Interviewer: The target is a Rieske domain-containing protein from Brevibacillus.

Target sequence: MEGQFRMEHLVCERSRLVERKPVFVNVEGMDVGVVLIKDQVHAVENSCPHAEGPVCLGDVSNRVRMKLDENKLNRGEYASPDEVNIVCPWHGLEFDIASGVCTADSRFKLHKLAAIERDGKIYISL

Starting minibinder sequence: NDEEIIRYMRRRLRNQIRSLNRLIELIKEDKEGSSKYRKFFRELLKHFRESLREFRRFLRRIRQ

Folding the sequences together gives this model.
């Protein structure tokens, strides 16, 4: 087959999305999590690239980084204000939501889908 | 080091507990009685038990 046609799949009204709380839809057999983060809509296949765990059921939270003193000694942890991760609940792999890339191992990347906002509604395009 | 591993394992367990709680809410809201969320719950509970065993084994090692 030459060329692929694309279908848009209705998810919900944008106003139904709650910050960092995914909604789930089936798109042509694919389980997709749709989540609002900092006024942007993200659509992610609910399958962790590591072992196919339901990544979208995990925490959506600011990235945790090590707090170091002037002597490079670990003084605890802090949540980065600008970096948002989704954390797979199976093996705890953390993925940057913007890039989809695993923070600990760049070989793993989430399958992100195009989210389209039109007339107050959210659609997913394959 | 051991402290970093402990913090990582604690975060993983916390995430799993929160994910189980999210599944409970989804099951409660599922008026059609779908088995999808119940299956995810069983699978996630298995992974939670595995994570607890790993953490316990690690803690035993660092006491030696």

Designer: All structures and binding outcomes here come from computational prediction, not measurement.

Interviewer: What's the binding outcome of E43Y in the binder?

Designer: A large predicted reduction. Glu43, on the binder's second helix, only grazes the target's Trp90, and with tyrosine there the binder has no reliable placement. The bulky ring may not fit beside Trp90. The starting design remains the current lead.

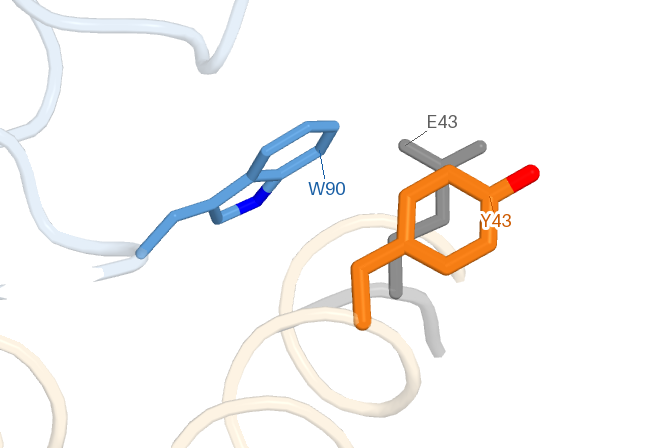
E43Y near target Trp90, with the old side chain gray, the new one orange and target residues blue. The close-ups each come from a single predicted structure, whose polar contacts are dashed; the text goes by what most predictions agree on, which may be fewer bonds.

Interviewer: What is the net effect of E4D?

Designer: No net effect is predicted. Glu4, early in the binder's first helix, brushes the target's Met66 and Asn74. Aspartate keeps the charge on a shorter side chain and brushes only Asn74. So slight a contact seems to matter little, and Glu4 stays.

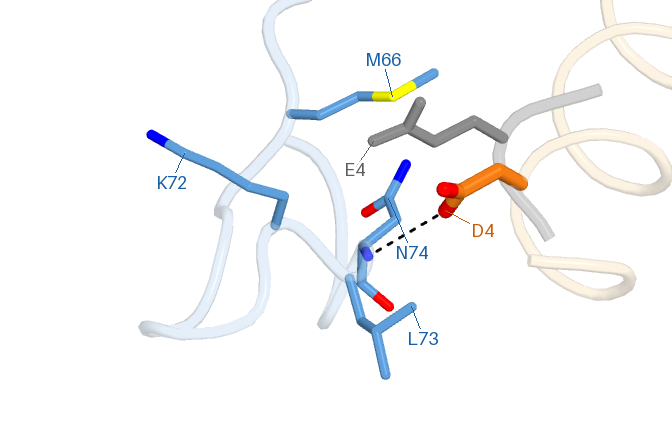
E4D with target Met66, Lys72, Leu73 and Asn74.

Interviewer: Does R7G weaken or strengthen the grip?

Designer: It greatly weakens the predicted grip and is dropped. Arg7, on the binder's first helix, lies against the target's Glu77 and forms a salt bridge with it. The mutant finds no dependable pose. Glycine removes the side chain and also tends to destabilize helices, so the lost charge need not be the cause.

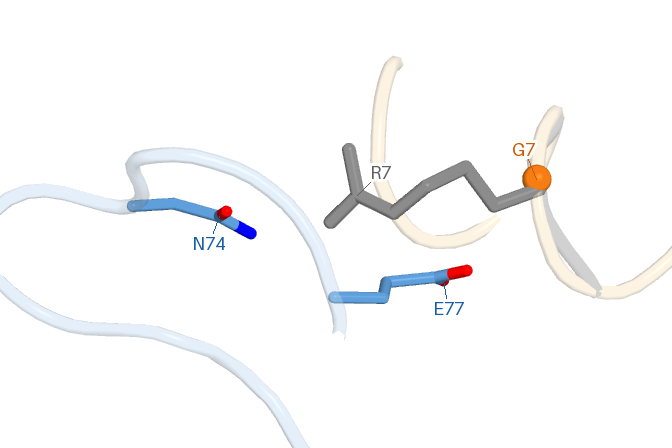
R7G laid onto the earlier pose, with target Asn74 and Glu77.

Interviewer: How do you rate E4L+S19D+S51I?

Designer: Very harmful, by prediction, so none is kept. In the binder, Glu4 is peripheral and Ser51 has no steady contact, but Ser19 nestles against the target's Leu57 and Pro89 and hydrogen-bonds to the Leu57 backbone. The mutant cannot be placed with confidence. Burying a charge at position 19 is a plausible cause, though the substitutions aren't separated.

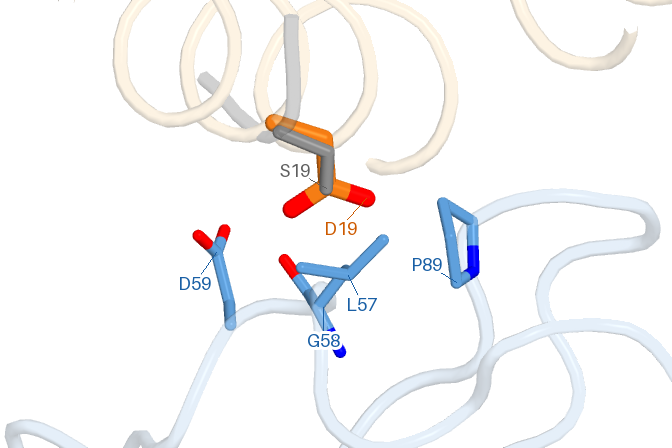
S19D laid onto the earlier pose, with target Leu57, Gly58, Asp59 and Pro89.

Interviewer: Tighter or looser after Q16Y?

Designer: Much looser, as modelled. Gln16, on the binder's first helix, rests on the target's Pro89 and hydrogen-bonds to the backbone of Pro89 and Trp90. With tyrosine, no convincing complex emerges. A rigid ring probably cannot reproduce the bonding geometry of the slender amide, and Gln16 stays.

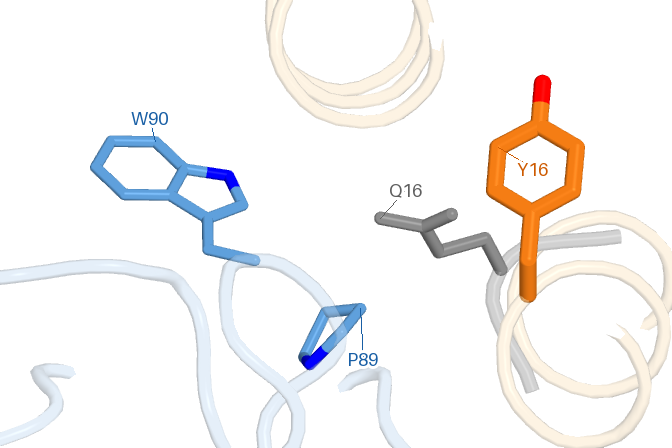
Q16Y with target Pro89 and Trp90.

Interviewer: Does S34A cost us anything in binding?

Designer: No, it gains predicted binding and becomes the current lead. Neither serine nor alanine at this second-helix position steadily touches the target, so contacts don't explain the gain. Alanine favors helices and may steady the binder's own fold.

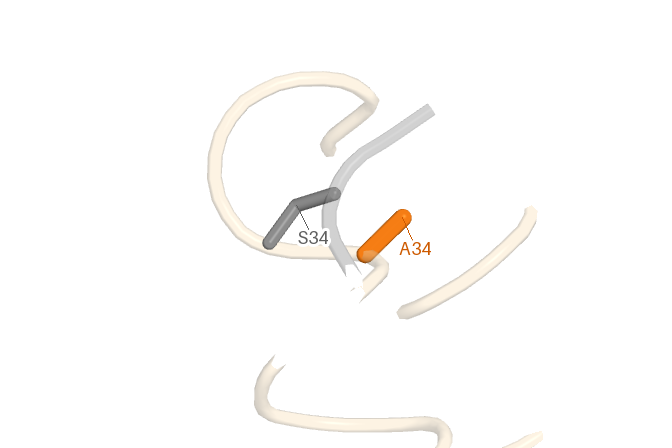
S34A, with no target residue close enough to draw.

Interviewer: What's the outcome of E4A+R7G+L23I?

Designer: A large reduction in predicted binding, so the current lead stands. Its Glu4 hydrogen-bonds to target Asn74, its Arg7 pairs with target Glu77, and its Leu23 leans on target Leu57. The mutant has no trustworthy pose. R7G is already damaging alone, but the other two may contribute.

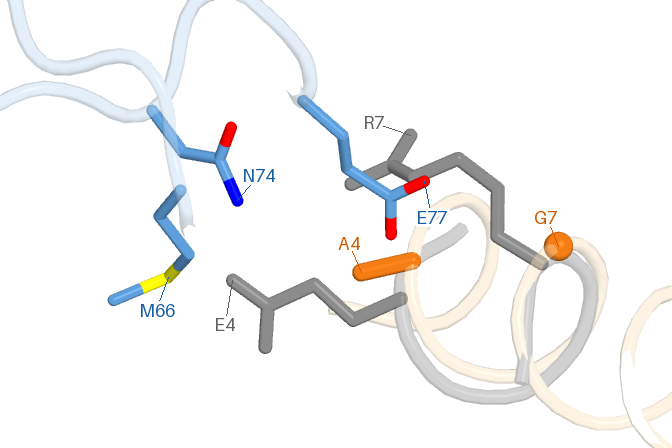
E4A+R7G laid onto the earlier pose, with target Met66, Asn74 and Glu77.

Interviewer: What is the net effect of E4A+R7N?

Designer: A net gain in predicted binding, and both join S34A in the current lead. The hydrogen bond to target Asn74 and the salt bridge to target Glu77 disappear, leaving both new side chains just brushing Glu77. The binder's Arg12 also loses a hydrogen bond to the target's Trp90 backbone. These losses don't explain the gain, but they suggest that position 7 can do without its salt bridge.

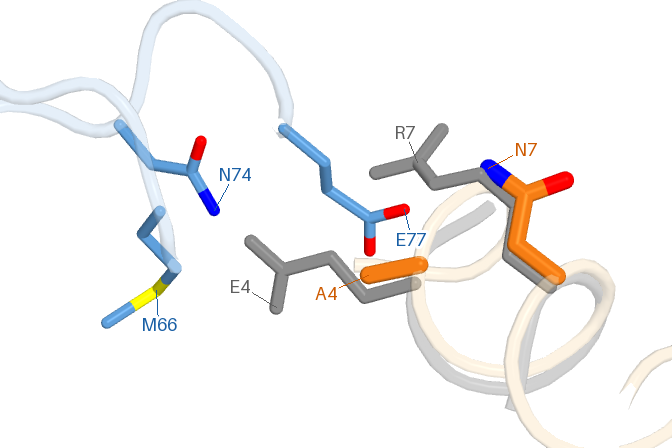
E4A+R7N with target Met66, Asn74 and Glu77.

Interviewer: Does L23I alone weaken or strengthen the grip?

Designer: It sharply weakens the modelled grip and is set aside. Leu23, on the binder's first helix, sits against the target's Leu57, while the mutant has no reliable placement. Isoleucine is similarly hydrophobic but branches closer to the backbone, which this particular design may tolerate poorly. The contacts don't account for so large a drop.

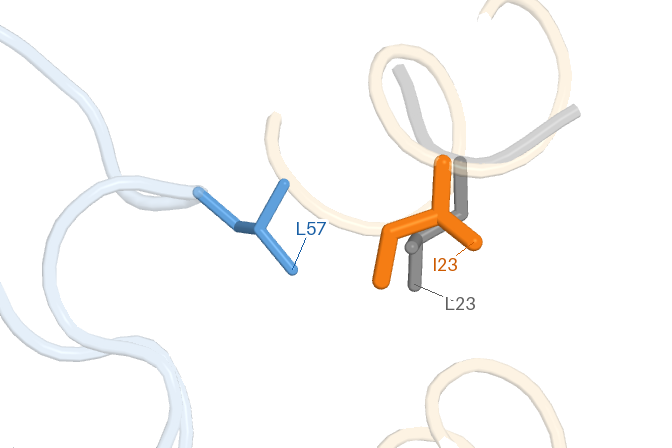
L23I laid onto the earlier pose, with target Leu57.

Interviewer: How do you rate Q16D+R22Q+L23R?

Designer: Very harmful, the prediction says, and none is retained. The binder's Gln16 bonds to the backbone of target Pro89 and Trp90, its Arg22 bonds to the target's Leu57 backbone and pairs with Asp59, and its Leu23 covers Leu57. No dependable pose survives. Shortening a hydrogen-bonding side chain, removing a salt bridge and charging a hydrophobic contact could each hurt.

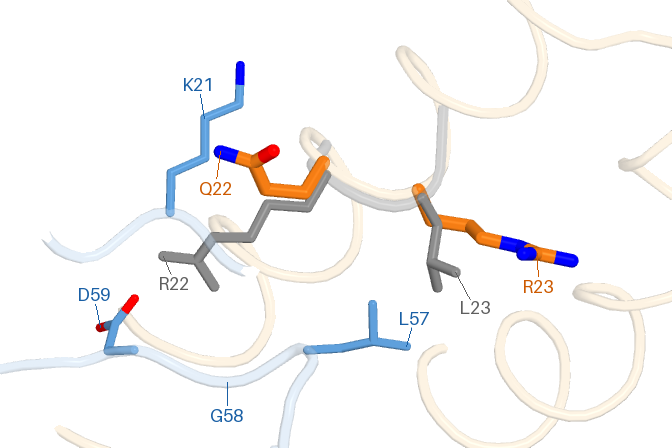
R22Q+L23R laid onto the earlier pose, with target Lys21, Leu57, Gly58 and Asp59.

Interviewer: Tighter or looser after L26K+Y37W?

Designer: Neither, really, in the prediction, so the current lead stays. Lysine at binder position 26 lies against the target's Phe24 as leucine does, presumably through its hydrocarbon stem. On the second helix, Tyr37 only skims Phe24, whereas tryptophan settles against both Phe24 and target Leu57. The added contact brings no evident benefit.

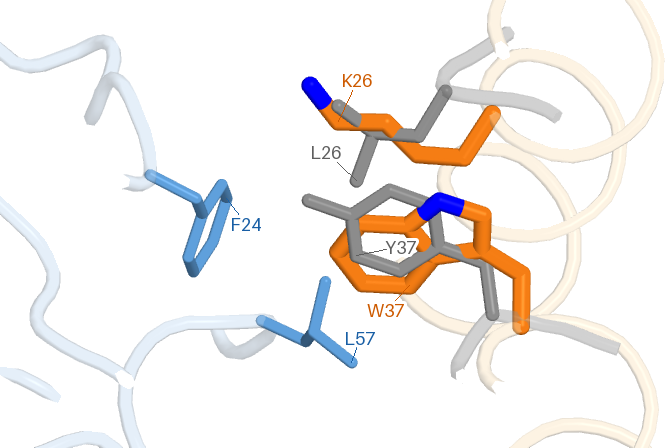
L26K+Y37W with target Phe24 and Leu57.

Interviewer: Does E3R+S19T+F40Q cost us anything?

Designer: No, predicted binding improves, and all three enter the current lead. Binder position 3 has no steady contact either way. Thr19 keeps serine's hydrogen bond to the target's Leu57 backbone and its packing against Leu57 and Pro89. The binder's Phe40 presses on target Pro54 and Leu57, while glutamine only grazes those and Asn46. Elsewhere, binder Asn15 gains packing against target Pro89, and binder Leu26 eases off target Phe24. Threonine's extra methyl may improve the fit, but no single substitution can take the credit.

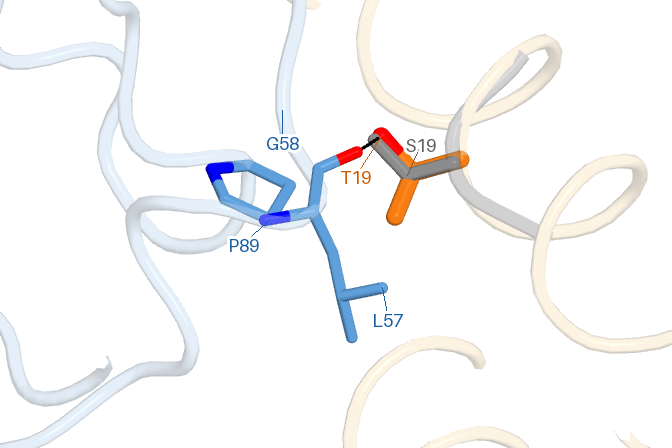
S19T with target Leu57, Gly58 and Pro89.

Interviewer: What's the outcome of L23I in this background?

Designer: No meaningful shift is predicted, and Leu23 stays. Isoleucine meets target Leu57 as leucine does, while binder Leu26 and Lys36 gain packing against target Phe24 and Asp31, respectively. A substitution that badly hurts the previous lead is tolerated here, perhaps because this interface is more secure overall.

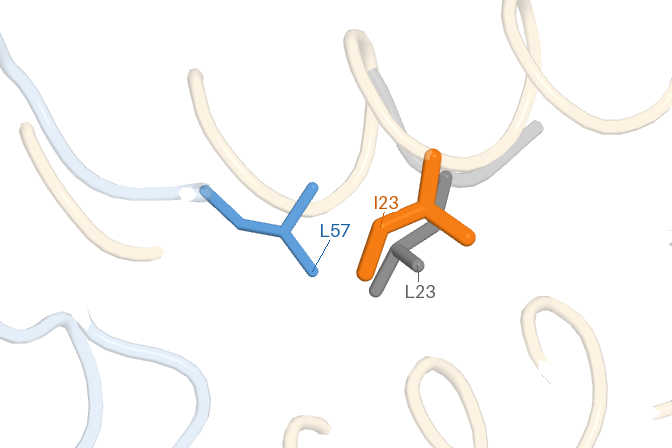
L23I with target Leu57.

Interviewer: What is the net effect of Q40D?

Designer: No net effect on computed binding, so Gln40 remains. This binder residue lightly touches the target's Asn46, Pro54 and Leu57, and aspartate grazes only the last two. The position seems loosely enough engaged to accept a charge.

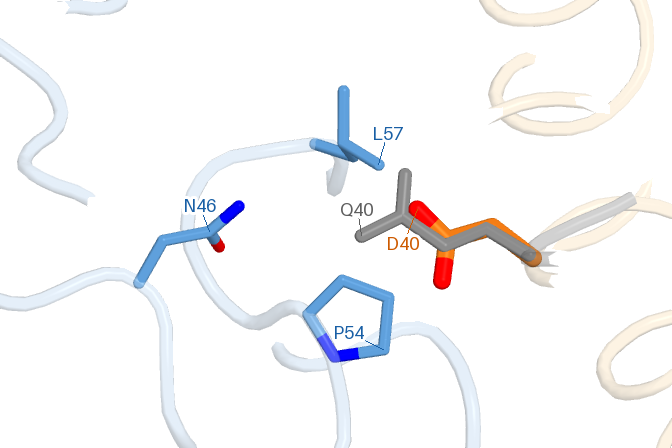
Q40D with target Asn46, Pro54 and Leu57.

Interviewer: Does Q16H+L23V weaken or strengthen the grip?

Designer: It is predicted to weaken it greatly, and both are discarded. Valine keeps the contact with target Leu57, but histidine loses glutamine's backbone hydrogen bonds to target Pro89 and Trp90 and scarcely reaches them. The binder shifts, and its Tyr8 loses a hydrogen bond to the target's His91 backbone, its Asn15 loses packing against Pro89, and its Arg22 loses the salt bridge to target Asp59. Given Q16Y, I suspect position 16, although valine may contribute.

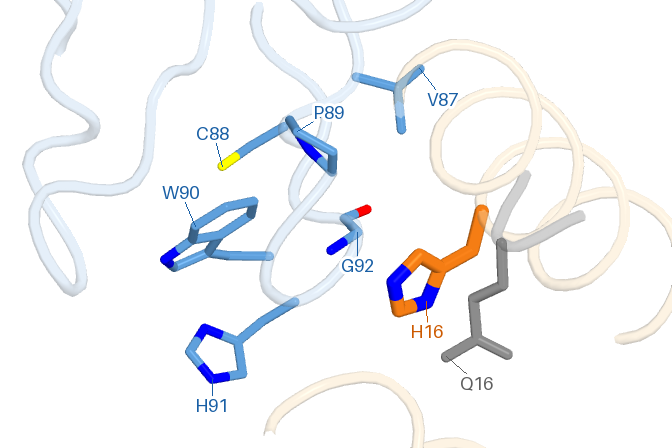
Q16H with the old binder laid onto the new pose, beside target Val87 through Gly92.

Interviewer: How do you rate L26A+L44V?

Designer: Neutral, going by the prediction, and neither is adopted. Alanine gives up binder Leu26's faint contacts with target Phe24 and Leu57, while valine on the second helix still meets target Pro89. The binder's Gln40 gains packing against Leu57 as its Asn15 loses packing against Pro89. Smaller side chains appear adequate at both sites.

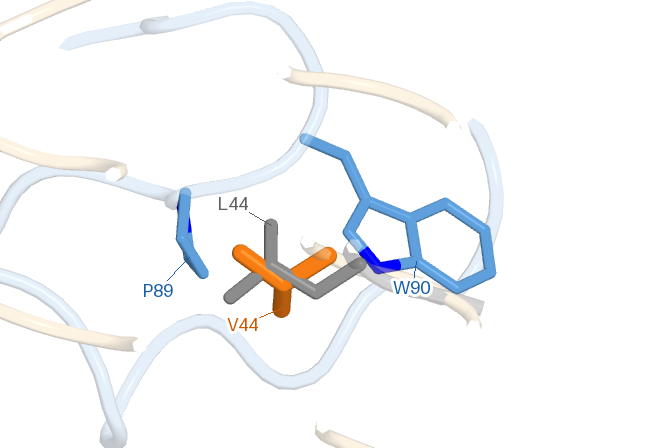
L44V with target Pro89 and Trp90.

Interviewer: Tighter or looser after L20F+L23I+K39R?

Designer: Neither, as modelled, so the current lead stands. Binder positions 20 and 39 make no steady target contact before or after, and position 23 stays against target Leu57. The binder's Leu26 and Lys36 gain packing against target Phe24 and Asp31, and its Glu29 gains a salt bridge to target Lys21, while its Asn15 loses packing against target Pro89. Extra contacts at the edge again bring no clear advantage.

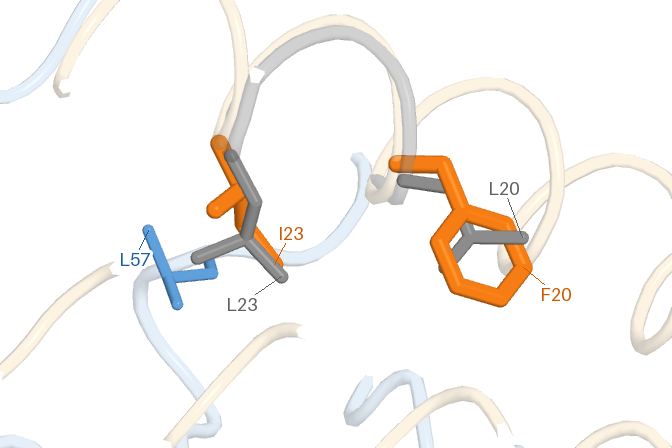
L20F+L23I with target Leu57.

Interviewer: Does N7R cost us anything?

Designer: No cost; predicted binding holds, and Asn7 stays. Asparagine rests against the target's Glu77, whereas arginine forms a salt bridge with it. However, the binder's Arg11 loses its own bridge to Glu77, so one arginine seems merely to replace the other.

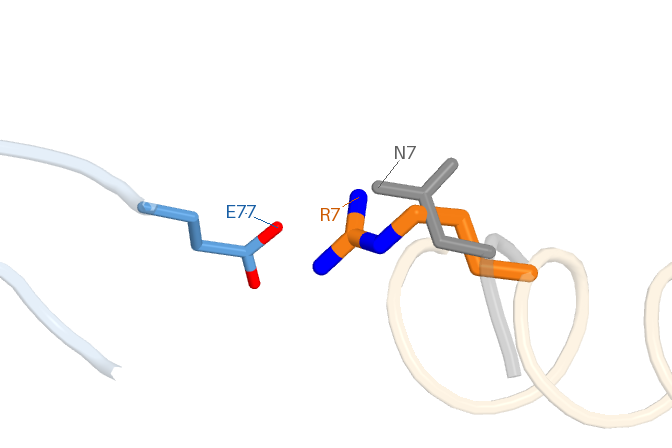
N7R with target Glu77.

Interviewer: Which design is best overall?

Designer: The one carrying E3R+E4A+R7N+S19T+S34A+F40Q. It is predicted to bind far better than the start, with a confidently modelled interface.

Final sequence: NDRAIINYMRRRLRNQIRTLNRLIELIKEDKEGASKYRKQFRELLKHFRESLREFRRFLRRIRQ

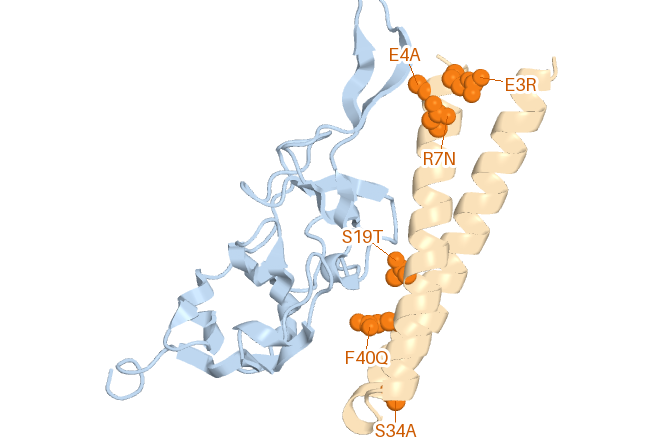
The whole final complex, with the target pale blue, the binder pale orange and side chains that differ from the start as orange spheres.

Interviewer: What does this target want from a binder?

Designer: The predictions favor a helix whose polar side chains hydrogen-bond to the target's exposed backbone. The binder's Asn15 bonds to target Asp59, Val87 and Cys88, its Gln16 to Pro89 and Trp90, and its Tyr8 to His91. Position 19 suits a small hydroxyl-bearing residue, threonine in the best design, tucked against target Leu57 and Pro89.

Around that center, positive side chains meet the target's acids: binder Arg18 and Arg22 pair with Asp59, Arg11 with Glu77 and Glu94, and Lys36 with Asp31. The binder's hydrophobic Leu23 and Leu44 cover target Leu57 and Pro89, while its Glu43 and His47 lie against Trp90. Several of these positions are never varied, so their importance is inferred from contacts alone.

The predictions disfavor replacing binder Gln16, or putting glycine at 7 or tyrosine at 43. Charges at 19 and 23 are suspect, though they appear only in combinations, and leucine is safer at 23 than isoleucine, whose effect depends on the background. Position 7 needs no salt bridge, and extra contacts around target Phe24 bring no predicted gain.